The target was a WYL domain-containing protein from Paenibacillus, possibly a single domain of it: MVANMGRYAGRTVEIVYIDRHDRITQRTVVVLGVGDGEVQAFCLRKREPRRFKLDRILAVSVPGGRRTG

The starting binder was a nanobody: QVQLQESGGGLVQAGGSLRLSCAASGNISGIILMGWYRQAPGKEREFVAGISGSRPFYADSVKGRFTISRDNAKNTVYLQMNSLKPEDTAVYYCAAYDDRILRMYWGQGTQVTVSS

Predicted complex (target, then binder):
Amino acid sequence: MVANMGRYAGRTVEIVYIDRHDRITQRTVVVLGVGDGEVQAFCLRKREPRRFKLDRILAVSVPGGRRTG
Amino acid sequence: QVQLQESGGGLVQAGGSLRLSCAASGNISGIILMGWYRQAPGKEREFVAGISGSRPFYADSVKGRFTISRDNAKNTVYLQMNSLKPEDTAVYYCAAYDDRILRMYWGQGTQVTVSS
């Protein structure tokens, strides 16, 4: 589904995720690293660390660039 | 802009301890997360430890041996590294995330070498 999450290390992304209770969530996070089938991240809204299982990540997007001008 | 100034790297015997420091300066009002990464020769940069507010968190490989802490008066983050092993040898980088501009700032890195 979502490949090469390691390329986002140090970057802000939005992750669409399905939890163990089959709820769909969307979170803006900083990707810290990838290992052992998981993404280690820091959730910007909650200001806390989170781990996401790779096989439960439904989509990842980089927040659109801000337009100024 | 944010500048990160690392210090405290060096040579240390296995089993020893070392404390790294990272002082942040400049427009730091948006920094919500500081932490440490490391990169060994021929390997990718990996997360070591982070701190947000007063809440620390760690990579599994360093839990129980490393402690991250913060001195808010000095805008400085510390990494206390105990029980050092040769596999901890790496360039250690300070990192700071600014949520106003969605940008990670990086320090220049400091070498830590653990000899047996």

Residues are numbered sequentially along each chain, not by an antibody scheme. Every structure and effect on binding here was a computational prediction, and none was measured.

The site lay largely on the target's strands, where Val30, Leu32, Phe42, Leu44 and Pro49 offered a hydrophobic surface, with charged Arg47, Glu48 and Arg51 nearby. The binder met it with all three CDR loops and part of its framework.

## Mutant 1: Ser52

Leucine in place of the binder's Ser52 was predicted to strongly disfavor binding. This CDR2 serine had rested against the target's Phe42, and the mutant could not be placed reliably, perhaps for lack of room.

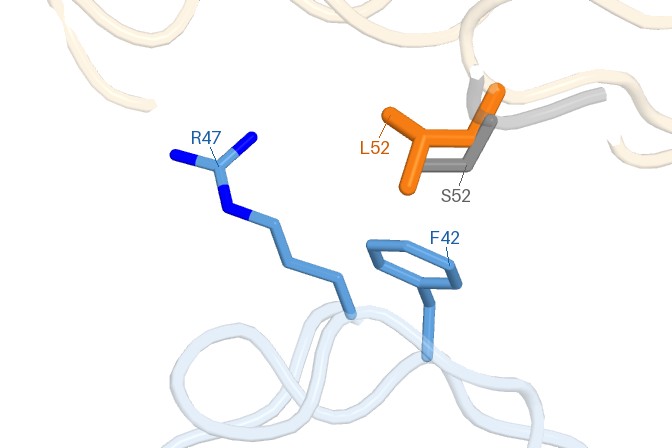
Leucine in place of Ser52 near target Phe42 and Arg47, with the old side chain gray, the new one orange and target residues blue. Dashes in these pictures mark polar contacts in a single prediction; some don't hold up in repeat predictions, and the text doesn't count them.

## Mutant 2: Ser52

With arginine in place of Ser52, estimated affinity fell far below that of the running best, still the starting design. No dependable binding mode emerged. A long, charged side chain probably suited the target's Phe42 ring poorly.

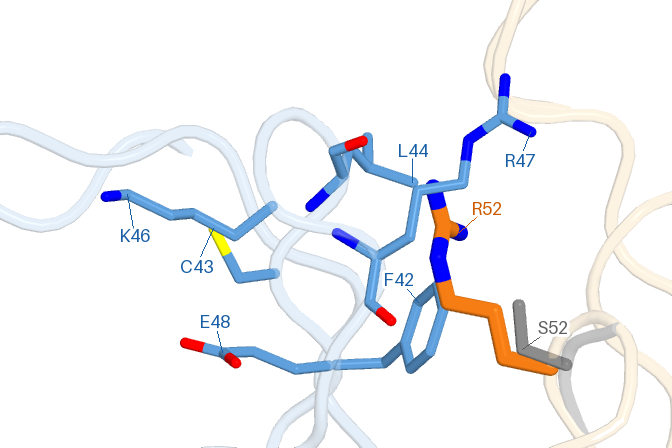
Arginine in place of Ser52, overlaid on the earlier pose, near target Phe42, Leu44 and Arg47.

## Mutant 3: Ile32

Predicted binding was weaker with leucine in place of Ile32. This CDR1 isoleucine had leaned on the target's Arg47. The mutant's position was uncertain, leaving the cost of so modest a change unexplained.

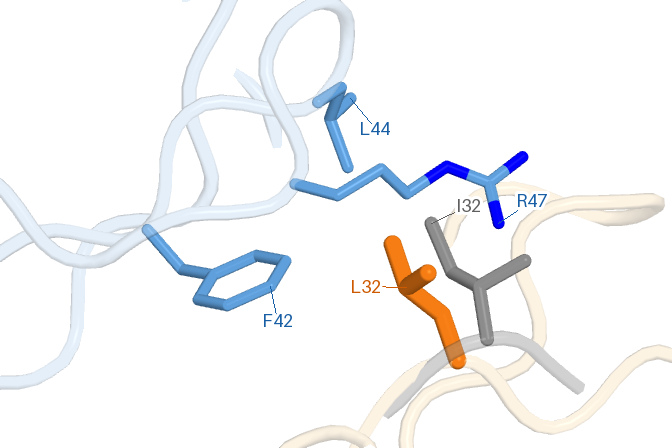
Leucine in place of Ile32, near target Phe42, Leu44 and Arg47.

## Mutant 4: Tyr97

Isoleucine in place of Tyr97 was computed to disfavor binding heavily. In CDR3, the tyrosine had hydrogen-bonded to the target's Thr12 and covered Val30 and Leu44. The mutant found no convincing fit, possibly because isoleucine, branched close to the backbone, filled that space badly.

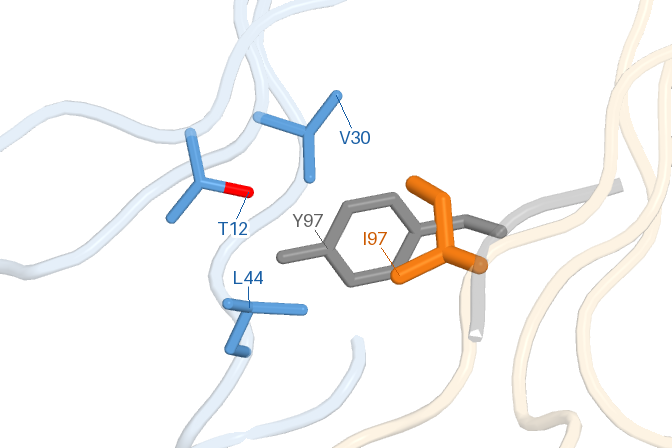
Isoleucine in place of Tyr97, near target Thr12, Val30 and Leu44.

## Mutant 5: Ile32

Methionine in place of Ile32 gave an estimated affinity close to that of the running best. It kept the contact with the target's Arg47 and also reached Phe42 and Leu44, while the binder's Arg55 came away from target Pro49. These changes may have offset each other, and isoleucine stayed.

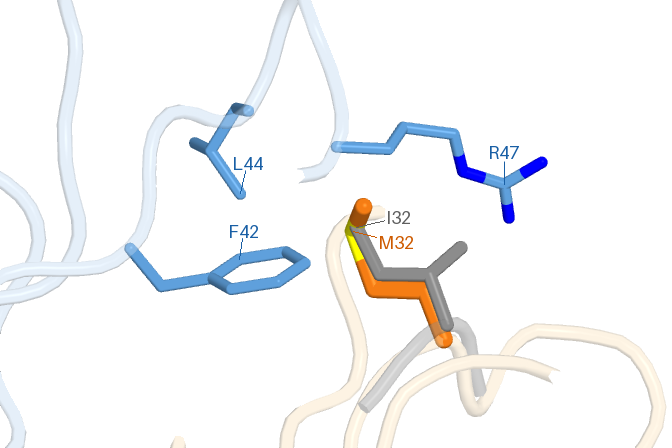
Methionine in place of Ile32, near target Phe42, Leu44 and Arg47.

## Mutant 6: Ser52

Modelled binding was weaker with tryptophan in place of Ser52, and no reliable arrangement replaced serine's contact with target Phe42. All three larger residues had fared worse, suggesting a tight space, although size could not explain why the largest cost least.

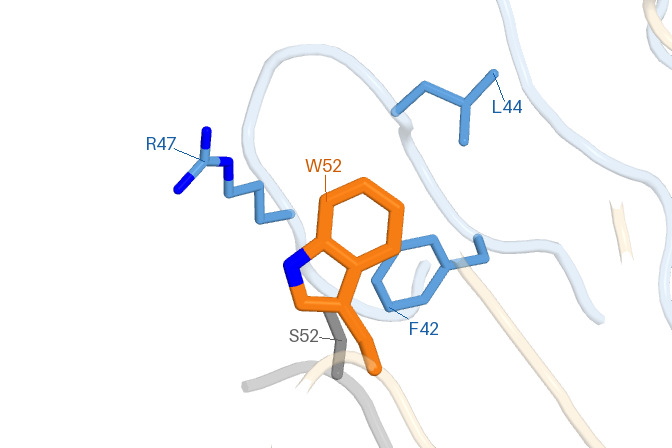
Tryptophan in place of Ser52, near target Phe42, Leu44 and Arg47.

## Mutant 7: Phe57

Asparagine in place of Phe57 was predicted to disfavor binding. The CDR2 ring had spanned the target's Leu32, Phe42 and Pro49. A small polar amide presumably could not cover this greasy patch, and the mutant's placement was doubtful.

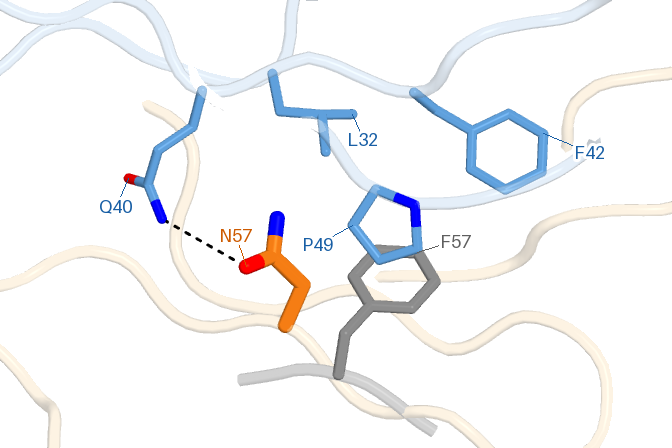
Asparagine in place of Phe57, near target Leu32, Phe42 and Pro49.

## Mutant 8: Arg55

With glutamate in place of Arg55, estimated affinity stayed near that of the running best. The CDR2 arginine had formed a salt bridge with the target's Glu48 and touched Pro49, whereas glutamate made no lasting contact. The bridge apparently contributed little, but the mutation offered no gain and was dropped.

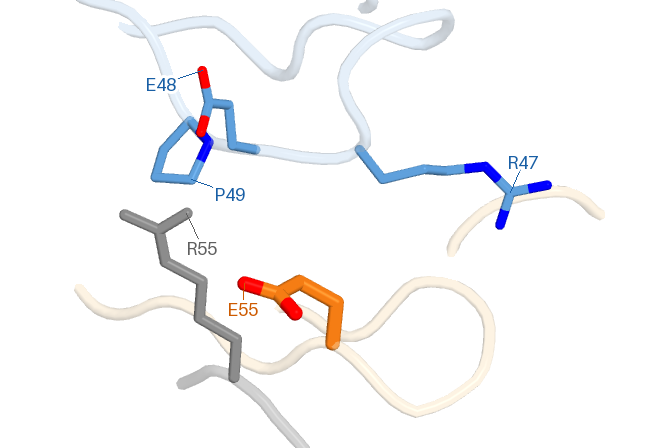
Glutamate in place of Arg55, near target Arg47, Glu48 and Pro49.

## Mutant 9: Arg55

Predicted binding was about the same with tyrosine in place of Arg55. The ring lay against the target's Glu48 and Pro49 without the salt bridge. The position seemed tolerant, and arginine remained.

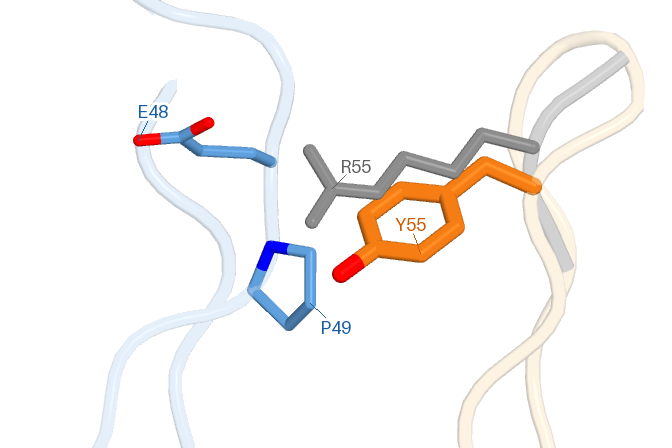
Tyrosine in place of Arg55, near target Glu48 and Pro49.

## Mutant 10: Leu33

Tyrosine in place of Leu33 was expected to disfavor binding. This CDR1 leucine had sat against the target's Phe42. The mutant did not settle convincingly, perhaps because the ring crowded that contact.

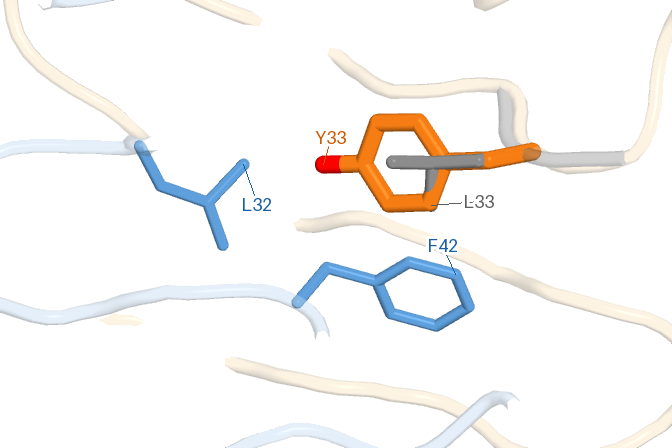
Tyrosine in place of Leu33, overlaid on the earlier pose, near target Leu32 and Phe42.

## Mutant 11: Met104

Glutamine in place of Met104 raised estimated affinity above that of the running best. Methionine in CDR3 had merely touched the target's Gly10, whereas glutamine hydrogen-bonded to its backbone, a plausible source of the gain. The binder's Tyr37 and Trp106 also settled against Gly10, while hydrogen bonds from Tyr37 to target Leu32 and from Tyr97 to target Thr12 disappeared. This mutant became the running best.

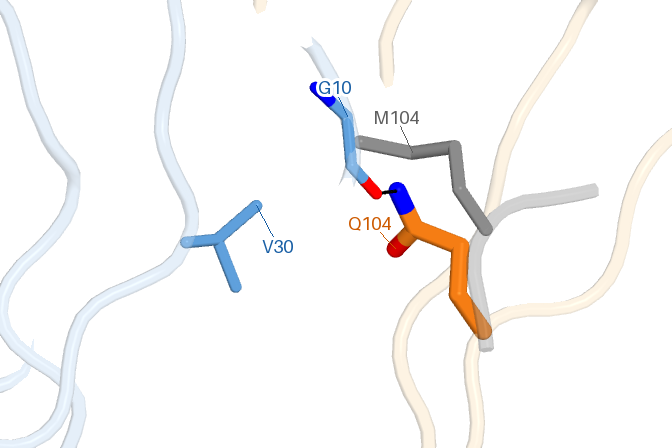
Glutamine in place of Met104, near target Gly10 and Val30.

## Mutant 12: Ile32

Computed binding was weaker with lysine in place of Ile32. Lysine still touched the target's Arg47 but brought a like charge beside it, probably causing repulsion. CDR3 contacts shifted too: Tyr97 left target Leu44 for Gly10, Asp99 met Leu44, and Gln104 lost its hydrogen bond.

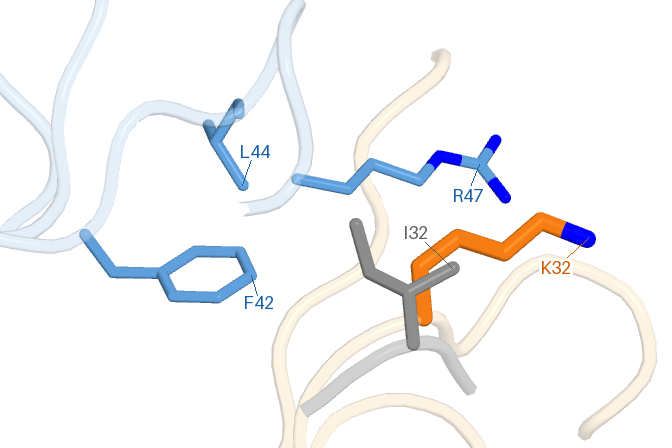
Lysine in place of Ile32, near target Phe42, Leu44 and Arg47.

## Mutant 13: Leu102

Glutamine in place of Leu102 was predicted to favor binding. The CDR3 leucine had by now lost its initial contact with target Thr12, and glutamine had no stable partner either, so local contacts did not explain the gain. Elsewhere, the binder's Tyr37 reached target Ala9, and its Glu44 hydrogen-bonded to target Asn4. The mutation joined Gln104 in the running best.

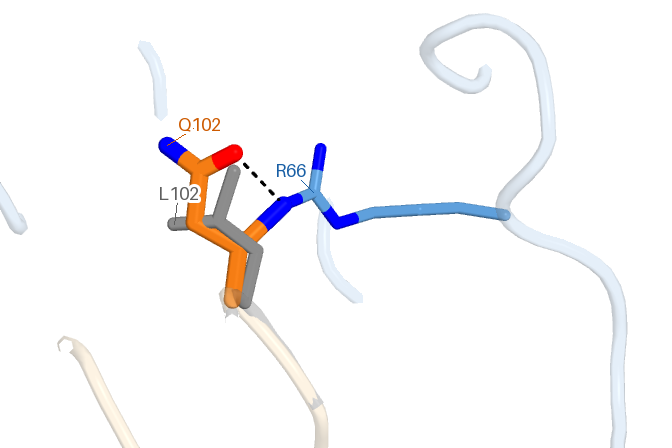
Glutamine in place of Leu102, near target Arg66.

## Mutant 14: Gly30

Serine in place of the binder's Gly30 left estimated affinity close to that of the running best. Neither residue engaged the target consistently from this CDR1 position, and glycine was kept.

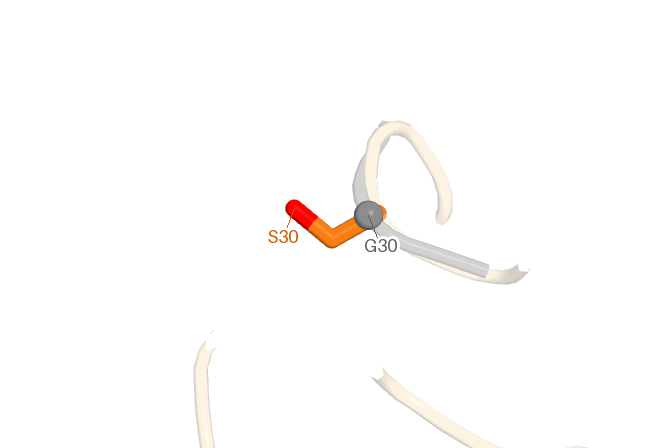
Serine in place of Gly30, with no target residue close enough to draw.

## Mutant 15: Phe57

Modelled binding was weaker with valine in place of Phe57. Valine still touched the target's Leu32 and Pro49 but no longer reached Phe42. Together with the asparagine result, this suggested that the position needed reach as well as hydrophobicity.

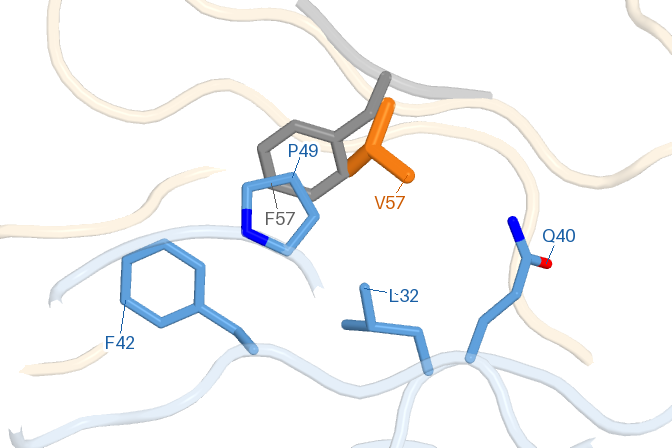
Valine in place of Phe57, near target Leu32, Phe42 and Pro49.

## Mutant 16: Leu33

Arginine in place of Leu33 was predicted to disfavor binding sharply. In the running best, leucine touched both Val30 and Phe42 of the target, and the mutant had no trustworthy fit. Like tyrosine, arginine probably added unwelcome bulk, here with a charge that would be costly to bury.

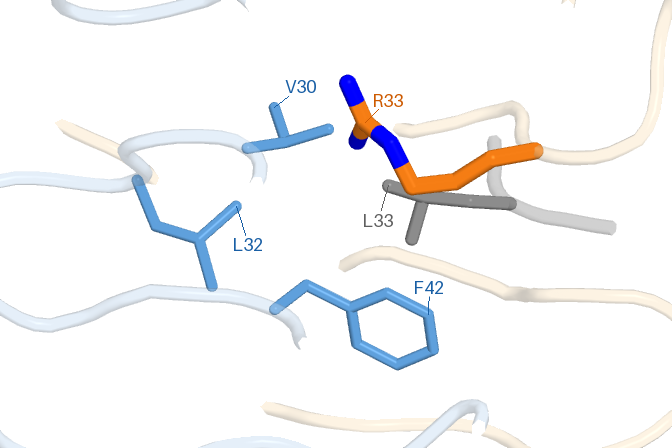
Arginine in place of Leu33, near target Val30, Leu32 and Phe42.

## Mutant 17: Tyr97

With leucine in place of Tyr97, estimated affinity exceeded that of the running best, and the mutation was kept. Leucine retained tyrosine's contacts with the target's Val30 and Leu44 and added Phe42. The binder's Gln102 now touched target Leu44 and made a backbone hydrogen bond to Thr12, while the contacts of Leu33 with Val30, Tyr37 with Ala9 and Glu44 with Asn4 were lost. Leucine's more distant branch point may have fitted better than isoleucine's, but isoleucine had been tried before either glutamine was present, so the comparison was imperfect.

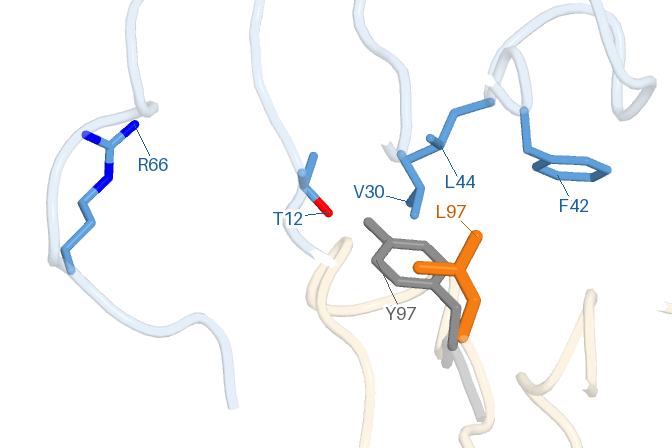
Leucine in place of Tyr97, near target Thr12, Val30, Phe42 and Leu44.

## The final design

The best design overall carried Leu97, Gln102 and Gln104, all in CDR3. It was predicted to bind far better than the starting design, with a confidently modelled interface.

Its sequence was: QVQLQESGGGLVQAGGSLRLSCAASGNISGIILMGWYRQAPGKEREFVAGISGSRPFYADSVKGRFTISRDNAKNTVYLQMNSLKPEDTAVYYCAALDDRIQRQYWGQGTQVTVSS

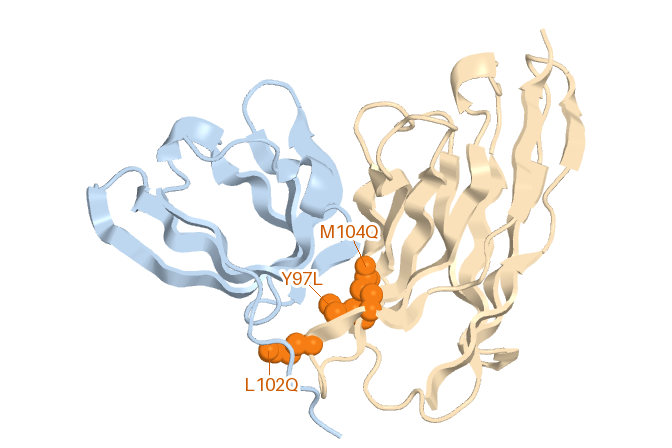
The final complex, with the target pale blue, the binder pale orange and side chains that differ from the start as orange spheres.

The predictions favored close, mostly hydrophobic packing around the target's Phe42. On the binder, that meant leucine at 33 and 97, a broad phenylalanine at 57, a small serine at 52, and isoleucine or methionine at 32. Glutamine was favored at 104, where it could bond to the target's Gly10 backbone, and less explicably at 102. Binder positions 30 and 55 tolerated the changes tried. Salt bridges from the binder's Asp99 to target Arg47 and from Asp60 to Arg51 were present at both start and finish, but went untested.

The predictions argued against enlarging the binder's residues 33 or 52, shrinking 57, using isoleucine at 97, or giving 32 a leucine or a positive charge beside the target's Arg47.